Substitutions in a nanobody against a Spirochaetota cell division protein

The target was a cell division protein from Spirochaetota, with this sequence: MNKHAGNRKVRTVFGRETHFTGTLKFKESLQINGRFDGIINSSGFLMVETGAVVNADIKTDTLVVAGTIKGDVYAAERLELLHGGKIIGNIRCLYLIAADSTSIQGRCDMIKDAADIDVFSLPLDQLKKSVNRVD

The starting nanobody, numbered sequentially along its chain, was: QVQLVESGGGLVQPGGSLRLSCVASGFSVRDYLMNWFRQAPGKEREFVAGVTAPRGIPYYADSVKGRFTVSRDDAKNTVYLQMNSLKPEDTGVYYCKREKSSSDGSLWGQGTQVTVSS

Co-folded model of the target and the binder:
């Protein structure tokens, strides 16, 4: 069996069977494979894995989403929506990368420069349309 | 000009292995979400595996977890797909994709054929 602990890119993982409720604060990295309800306030990296369900308002620097988030998201540096990723709520982020078959139901605002707000209509329009497929 | 070129496909027996390469030109693979898709005859393209920017975290479709490994070599500007324990249902054309961002549109390679047959 290969050892992955020394090469892990995410240091803490909440397993698929977990269901945590509360306020979560961290500065490094976390991967959620299960269910979480509440508030996440981080200056680090958060990954929401396929099958995970996070009902929370989220502040973090980097967010990677393959599962489902219900709540508002502030990603100070980067938001990545992986294949199948879904966010129901408003998003504020510096950079957005999104795979096909992802969905956002809510407003998406880019942080870096308020004067650039209108340059994102094409990719975000596709993301907004994909929300209808999720229903 | 930006480009993705896949290679490494071929004919292999069930249980065999192949390693696909996706060489990128005109941009750094580290900065984008890089995905592999495949398309079997008569079917739509389906997601296989991908690697995140810039941390390079791999993620997989359920049908390939434990058998396939995606990786990225930033120095060679290349994304790899190591395919082990291949099954006939893995047959198809495998495509590398750079996903869209707030700055850039998406980009597809031309694909490489993988055939798993006895």
């Amino acid at each position: 069996m290969n050892k992955h602990a020394g090469n892990r890119k995410v240091r803490t993982v909440f397993g698929r069977e977990t269901h945590f409720t509360g306020t979560l604060k961290f500065k490094e990295s976390l991967q959620i494979n299960g269910r979480f309800d509440g508030i996440i306030n981080s200056s680090g990296f958060l990954m929401v894995e396929t099958g995970a369900v996070v009902n929370a308002d989220i502040k973090t620097d980097t967010l990677v989403v393959a599962g489902t988030i219900k709540g508002d998201v502030y990603a100070a540096e980067r938001l990545e929506l992986l294949h199948g990723g879904k966010i129901i709520g408003n998003i504020r982020c510096l950079y957005l990368i999104a795979a096909d078959s992802t969905s956002i139901q809510g407003r998406c605002d880019m942080i870096k420069d308020a004067a650039d707000i209108d340059v994102f209509s094409l990719p975000l329009d596709q993301l907004k349309k994909s929300v209808n497929r999720v229903d | 000009q930006v480009q993705l070129v896949e290679s490494g496909g071929g004919l292999v027996q069930p249980g065999g292995s192949l390693r696909l390469s996706c060489v990128a030109s005109g941009f750094s693979v580290r900065d984008y979400l890089m995905n592999w898709f495949r398309q079997a005859p008569g079917k739509e393209r389906e997601f296989v595996a991908g690697v995140t920017a810039p941390r390079g975290i791999p993620y997989y479709a359920d049908s390939v977890k434990g058998r396939f490994t995606v990786s990225r070599d930033d120095a060679k500007n290349t994304v790899y797909l190591q395919m082990n324990s291949l099954k006939p249902e893995d047959t198809g054309v495998y495509y590398c994709k750079r996903e869209k961002s707030s700055s850039d549109g998406s980009l597809w390679g031309q694909g490489t054929q993988v055939t798993v047959s006895s």

All structures and binding changes described here were predicted by computation, and none was observed in an experiment.

The first trial made the substitution Glu99→Tyr in the nanobody's CDR3 loop. The glutamate had rested against the target's Ala99, close to the like charge of the target's Asp100. The variant was expected to be a much weaker binder than its parent, the starting design. It could not be placed reliably on the target, so there were no new contacts to read. Removing a charge repulsion might have helped, but the aromatic ring was perhaps too bulky for this spot.

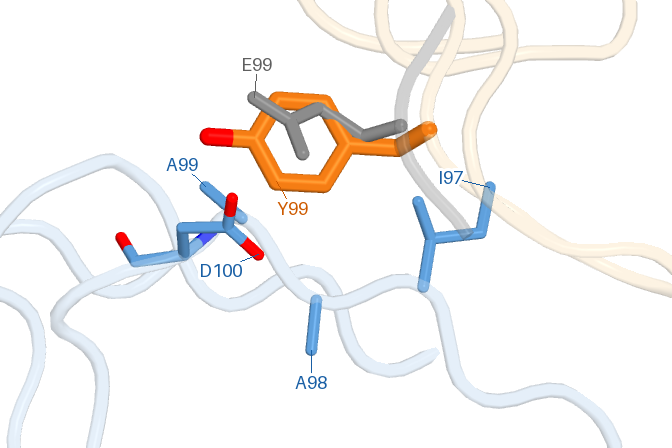
Glu99→Tyr laid onto the parent's pose near target Ile97, Ala98, Ala99 and Asp100, with the old side chain gray, the new one orange and the target's residues blue. Dashes in these pictures mark polar contacts in a single prediction; only those that persist from model to model count as bonds in the text.

The next trial combined Ile57→Leu + Tyr59→Val + Ser101→Gly. In CDR2, Ile57 had packed against the target's Lys9, Phe45 and Met47, and Tyr59 against its Leu82 and His83. In CDR3, Ser101 had touched target Ile97. Together the substitutions were expected to give a far weaker binder, and no trustworthy complex emerged. Reshaping one hydrophobic side chain, shrinking another and loosening the CDR3 backbone could each have been costly, and their effects could not be separated.

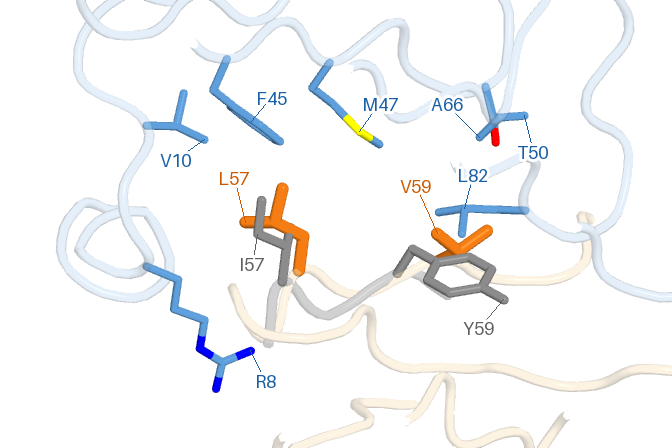
Ile57→Leu + Tyr59→Val, with target residues including Phe45, Met47 and Leu82.

Ser101→Leu then changed only the small residue beside the target's Ile97. A much weaker binder was again expected, with no dependable binding geometry. Leucine would ordinarily pair well with isoleucine, but the nanobody's residues on either side, Lys100 and Ser102, made backbone hydrogen bonds to a target strand. A larger side chain between them may have disturbed that close approach.

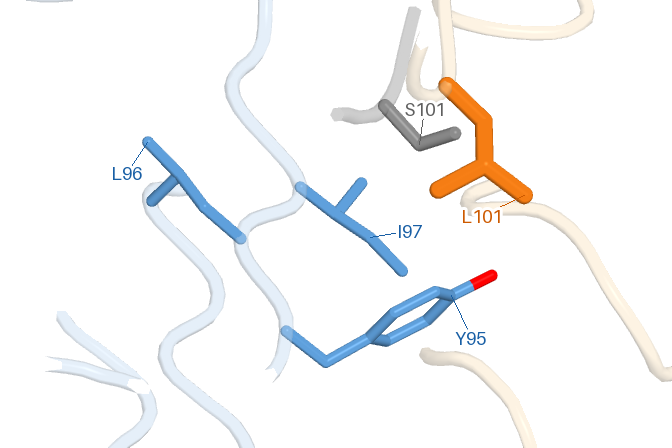
Ser101→Leu, with target Tyr95, Leu96 and Ile97.

Tyr59→Pro replaced the CDR2 ring that lay against the target's Leu82 and His83. This variant was expected to be a far weaker binder than the parent, and its position on the target was left uncertain. Proline has little reach, lacks a backbone NH and restricts the chain's conformation, so it may have both given up the packing and distorted the end of CDR2.

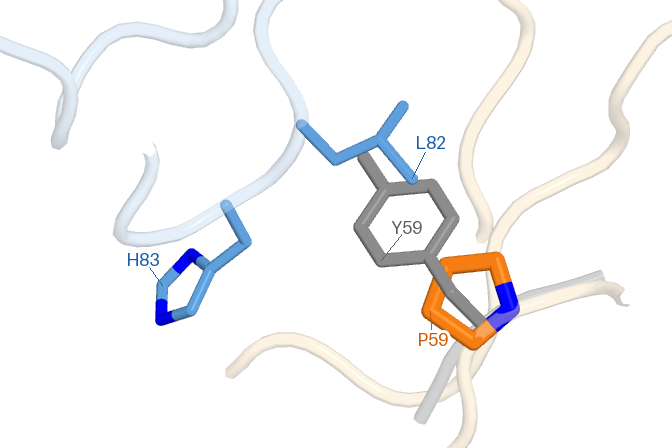
Tyr59→Pro, with target Leu82 and His83.

In the following trial, Thr52→Phe altered a compact CDR2 residue that touched the target's Leu82. The expectation was for a much weaker binder, and no convincing arrangement of the two proteins was found. The adjacent nanobody residue, Ala53, hydrogen-bonded through its backbone to target Glu80, so the loop sat close to the surface here. There was probably too little room for a phenyl ring.

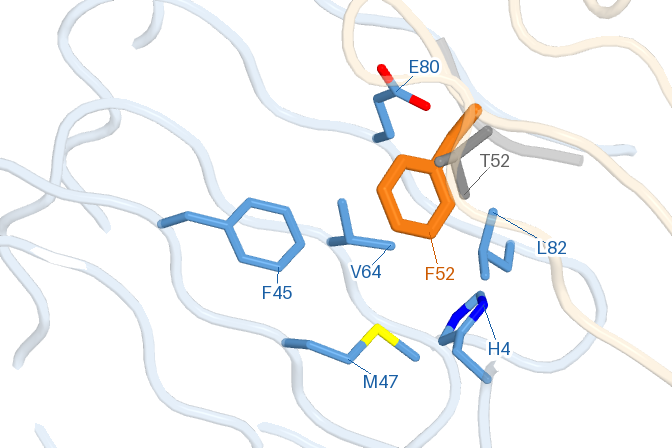
Thr52→Phe, with target residues including Met47, Val64, Glu80 and Leu82.

Ser103→Arg changed a CDR3 residue that had no consistent contact with the target. The variant was expected to be a stronger binder and became the parent. Arg103 packed against the target's Tyr95, and the nanobody's Ser102 gained packing against target Leu96. Arginine's long chain and flat, charged tip suit an aromatic neighbour, and it probably extended the interface to a surface that serine could not reach.

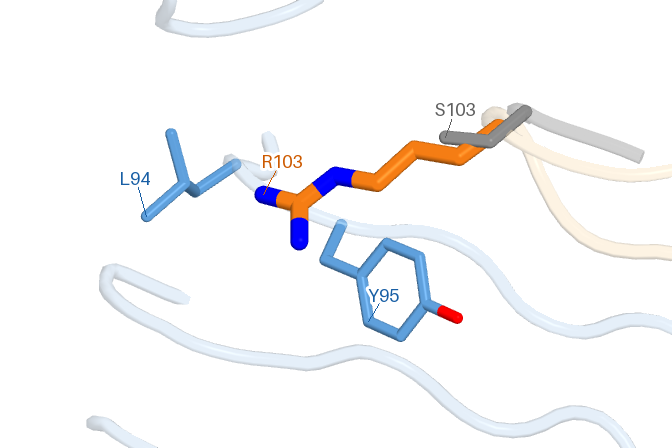
Ser103→Arg, with target Leu94 and Tyr95.

Arg55→Trp was tried next, in CDR2. In the new parent, this arginine hydrogen-bonded to the backbone of the target's Arg8 and Lys9 and packed on its Phe45. With tryptophan, the nanobody was expected to be a weaker binder, so the parent stayed. Trp55 lay against target Arg8 and Phe45 but made neither hydrogen bond. The likely cost was giving up polar interactions without forming another in their place.

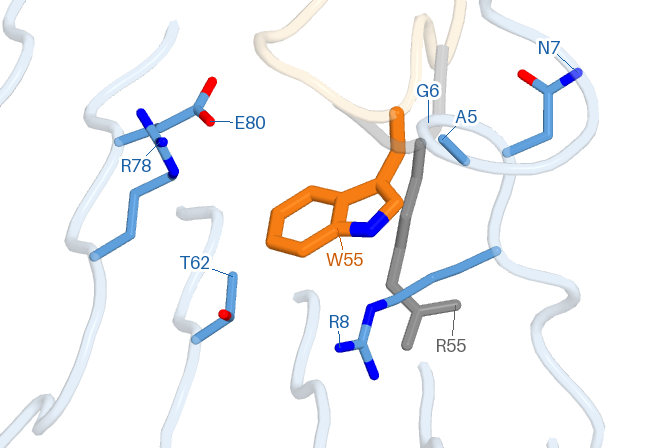
Arg55→Trp, with target residues including Arg8, Thr62, Arg78 and Glu80.

Asp31→Pro moved to CDR1, where the aspartate had only grazed the target's Arg78, Tyr95 and Ile97. A stronger binder was expected, and this design took over as the parent. The backbone of Pro31 formed a hydrogen bond with target Arg78. Elsewhere, the nanobody's Leu33 gained packing on target Glu80, and its Pro54 on target Phe45 and Thr62, although its Ser101 lost a hydrogen bond to target Tyr95. Proline may have held CDR1 in a shape that seated the neighbouring residues more closely.

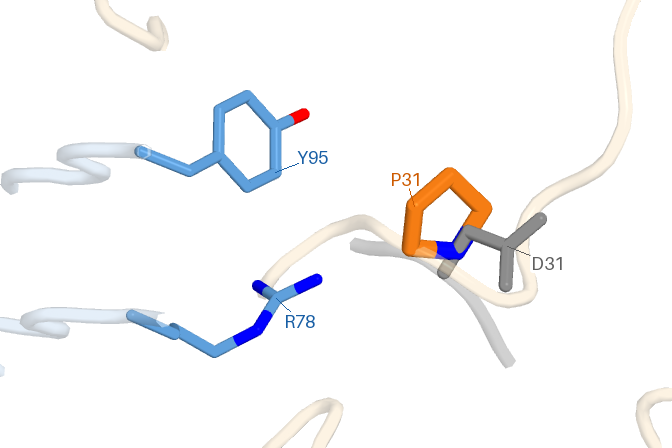
Asp31→Pro, with target Arg78 and Tyr95.

The next trial made Pro31→Glu + Pro54→Phe + Arg55→Glu. Pro31 had its backbone hydrogen bond to target Arg78, and Pro54 packed on target Phe45, Thr62 and Arg78. Arg55 touched target Lys9 and Phe45 and hydrogen-bonded to the backbone of that lysine. The combination was expected to be a stronger binder, and all three substitutions were carried forward.

The nanobody shifted on the target. Glu31 made a backbone hydrogen bond to target Tyr95, Phe54 packed on target Arg78 and Tyr95, and Glu55 formed a salt bridge with that arginine while still touching Lys9 and Phe45. The nanobody's Thr52 gained contact with target Glu80 as its Leu33 lost it, and its Gly56 and Ile57 let go of target Lys9. Offering Arg78 both a ring and an opposite charge plausibly outweighed the losses. Unlike tryptophan, glutamate at position 55 supplied a new polar interaction, but no single substitution could be given the credit.

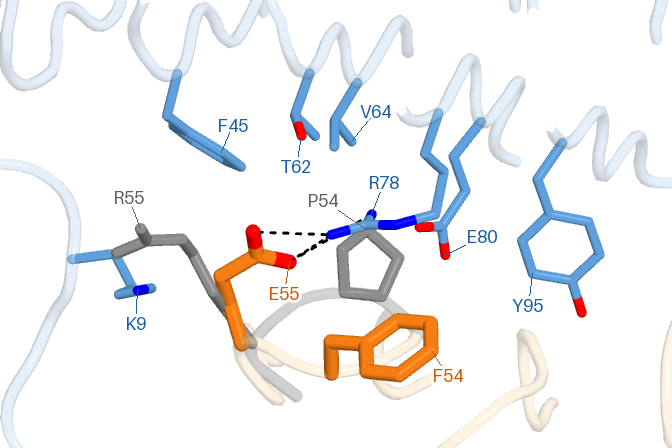
Pro54→Phe + Arg55→Glu, with target residues including Lys9, Phe45, Arg78 and Tyr95.

Gly105→Pro changed a CDR3 residue with no lasting target contact. The variant was expected to be about as strong a binder as the parent, which was retained. Proline made no steady contact either, and stiffening the loop away from the interface apparently mattered little.

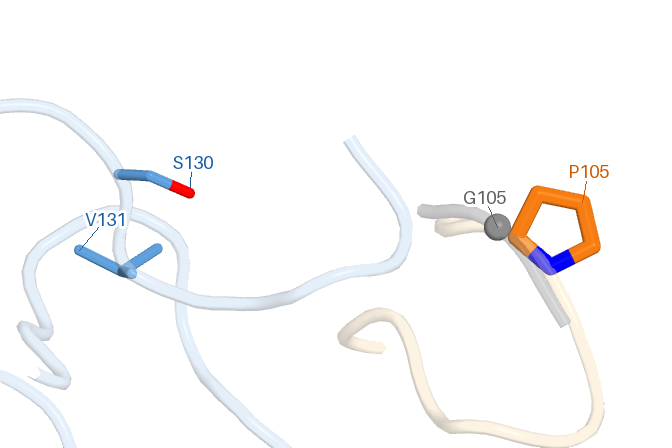
Gly105→Pro, with target Ser130 and Val131.

Lys100→Arg exchanged one positive CDR3 residue for another. The lysine had hydrogen-bonded to the backbone of target Ala98, including a backbone-to-backbone bond, and formed a salt bridge with target Asp100. Expected binding was essentially unchanged, and lysine was kept. Arginine reproduced all these interactions, suggesting that either long, positive side chain could serve.

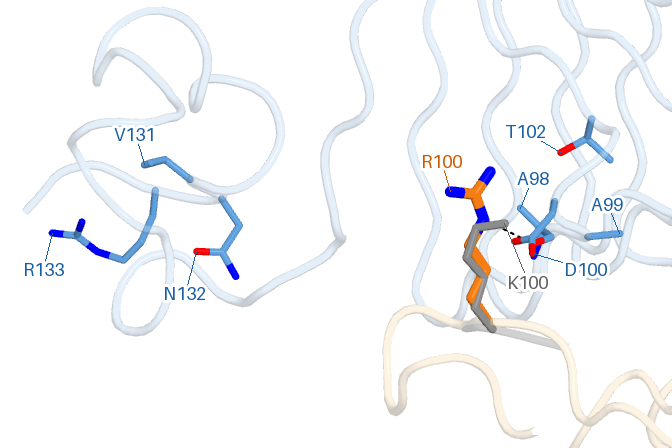
Lys100→Arg, with target residues including Ala98, Ala99 and Asp100.

Tyr59→Leu returned to the CDR2 tyrosine, which now packed only on the target's Leu82. The result was expected to be neither a stronger nor a weaker binder, and the parent stood. Leu59 touched target Ala66, Leu82 and His83, so a wider set of contacts brought no clear benefit. The ring seemed dispensable when a sizeable hydrophobic side chain replaced it, which pointed to short reach or backbone strain as proline's earlier problem.

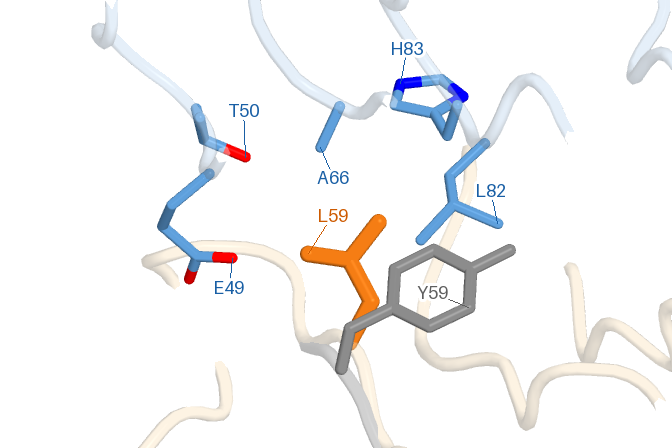
Tyr59→Leu, with target residues including Ala66, Leu82 and His83.

Glu99→Phe + Lys100→Trp + Ser102→Phe placed three aromatic residues in CDR3. Glu99 had touched target Ala99 near Asp100, Lys100 had bonded to target Ala98 and Asp100, and Ser102 had packed on target Leu96 and hydrogen-bonded to its backbone. This design was expected to be a much weaker binder, and it could not be positioned with any certainty. Tryptophan could not preserve the salt bridge, and the rings may have crowded the backbone pairing, though each substitution's share was unknown.

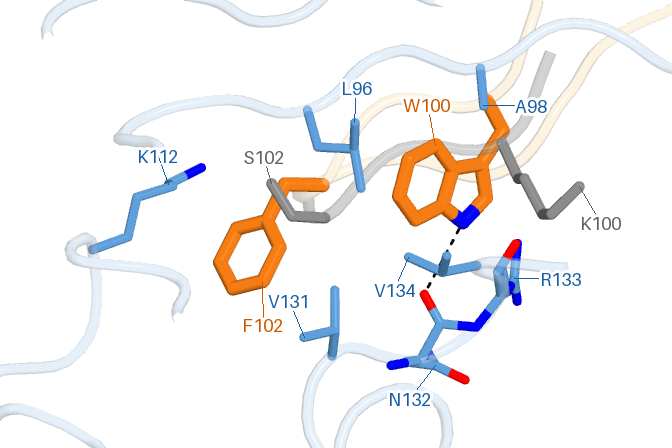
Lys100→Trp + Ser102→Phe, with target residues including Leu96 and Ala98.

Another trial made Phe54→Leu + Lys97→Tyr + Asp104→Glu. Phe54 had packed on target Arg78 and Tyr95. In CDR3, Lys97 had formed a salt bridge with target Asp100, while Asp104 had no regular partner. A weaker binder was expected, and the substitutions were dropped. Leu54 kept Arg78 but lost Tyr95, Tyr97 hydrogen-bonded to and packed on Asp100, and Glu104 remained free. The nanobody's Leu33 gained contact with target Glu80, and its Tyr59 with target Thr50 and Ala66. These gains apparently did not offset the lost aromatic packing or salt bridge, either of which could have been responsible.

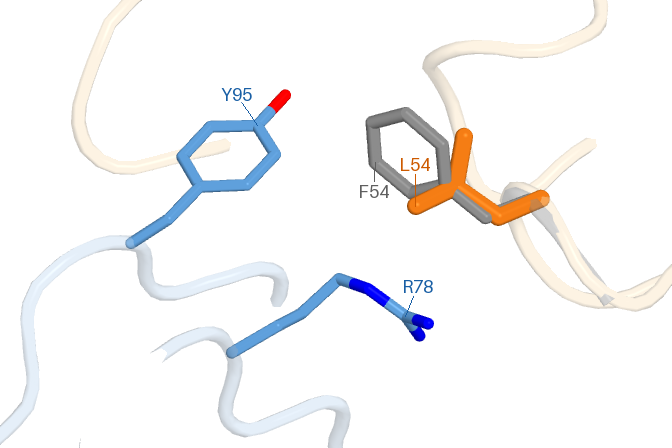
Phe54→Leu, with target Arg78 and Tyr95.

Glu99→Trp revisited the CDR3 glutamate beside the target's Ala99 and Asp100. The variant was expected to be a far weaker binder and was not kept. Trp99 packed on both target residues, and the nanobody's Leu33 gained contact with target Glu80, so the contacts did not explain the loss. Every aromatic tried at position 99 had fared badly, tyrosine and tryptophan on their own, suggesting that large rings fitted poorly there.

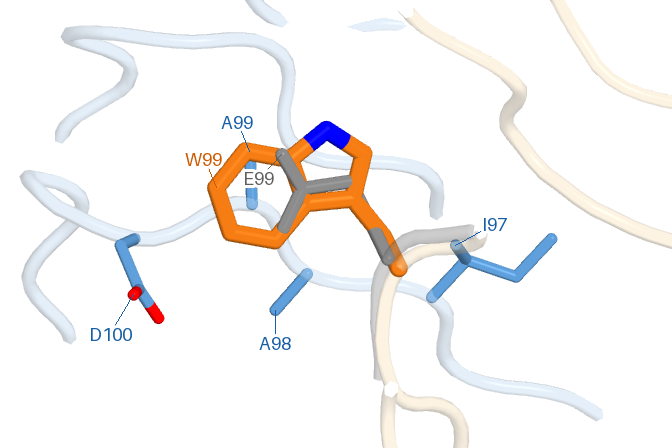
Glu99→Trp, with target Ile97, Ala98, Ala99 and Asp100.

The best design overall carried Asp31→Glu + Pro54→Phe + Arg55→Glu + Ser103→Arg relative to the start. It was expected to be a much stronger binder than the starting nanobody, and its interface was modelled with confidence. Its sequence was: QVQLVESGGGLVQPGGSLRLSCVASGFSVREYLMNWFRQAPGKEREFVAGVTAFEGIPYYADSVKGRFTVSRDDAKNTVYLQMNSLKPEDTGVYYCKREKSSRDGSLWGQGTQVTVSS

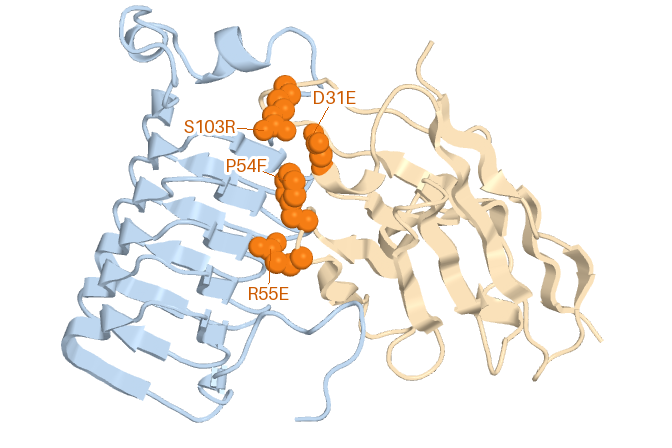
The whole final complex, with the target pale blue, the nanobody pale orange and the side chains that differ from the start shown as orange spheres.

The predictions favored a nanobody that engaged the target's Arg78 and Tyr95, using arginine at position 103 and, as a set, phenylalanine at 54 with glutamates at 31 and 55. They also favored preserving the backbone pairing of nanobody positions 100 and 102 with target Ala98 and Leu96, and positive side chains at 97 and 100 facing target Asp100. Lysine and arginine served equally at 100. In the best model, the nanobody's Leu33, Ile57 and Tyr59 covered the hydrophobic surface of target Phe45, Met47, Leu82 and Ile97, and leucine was an acceptable alternative at 59. Small residues, threonine and serine, were preferred at nanobody positions 52 and 101. The choices to avoid were phenylalanine at 52, tryptophan at 55, proline at 59, leucine at 101 and aromatic rings at 99, even though those rings removed an apparent charge repulsion.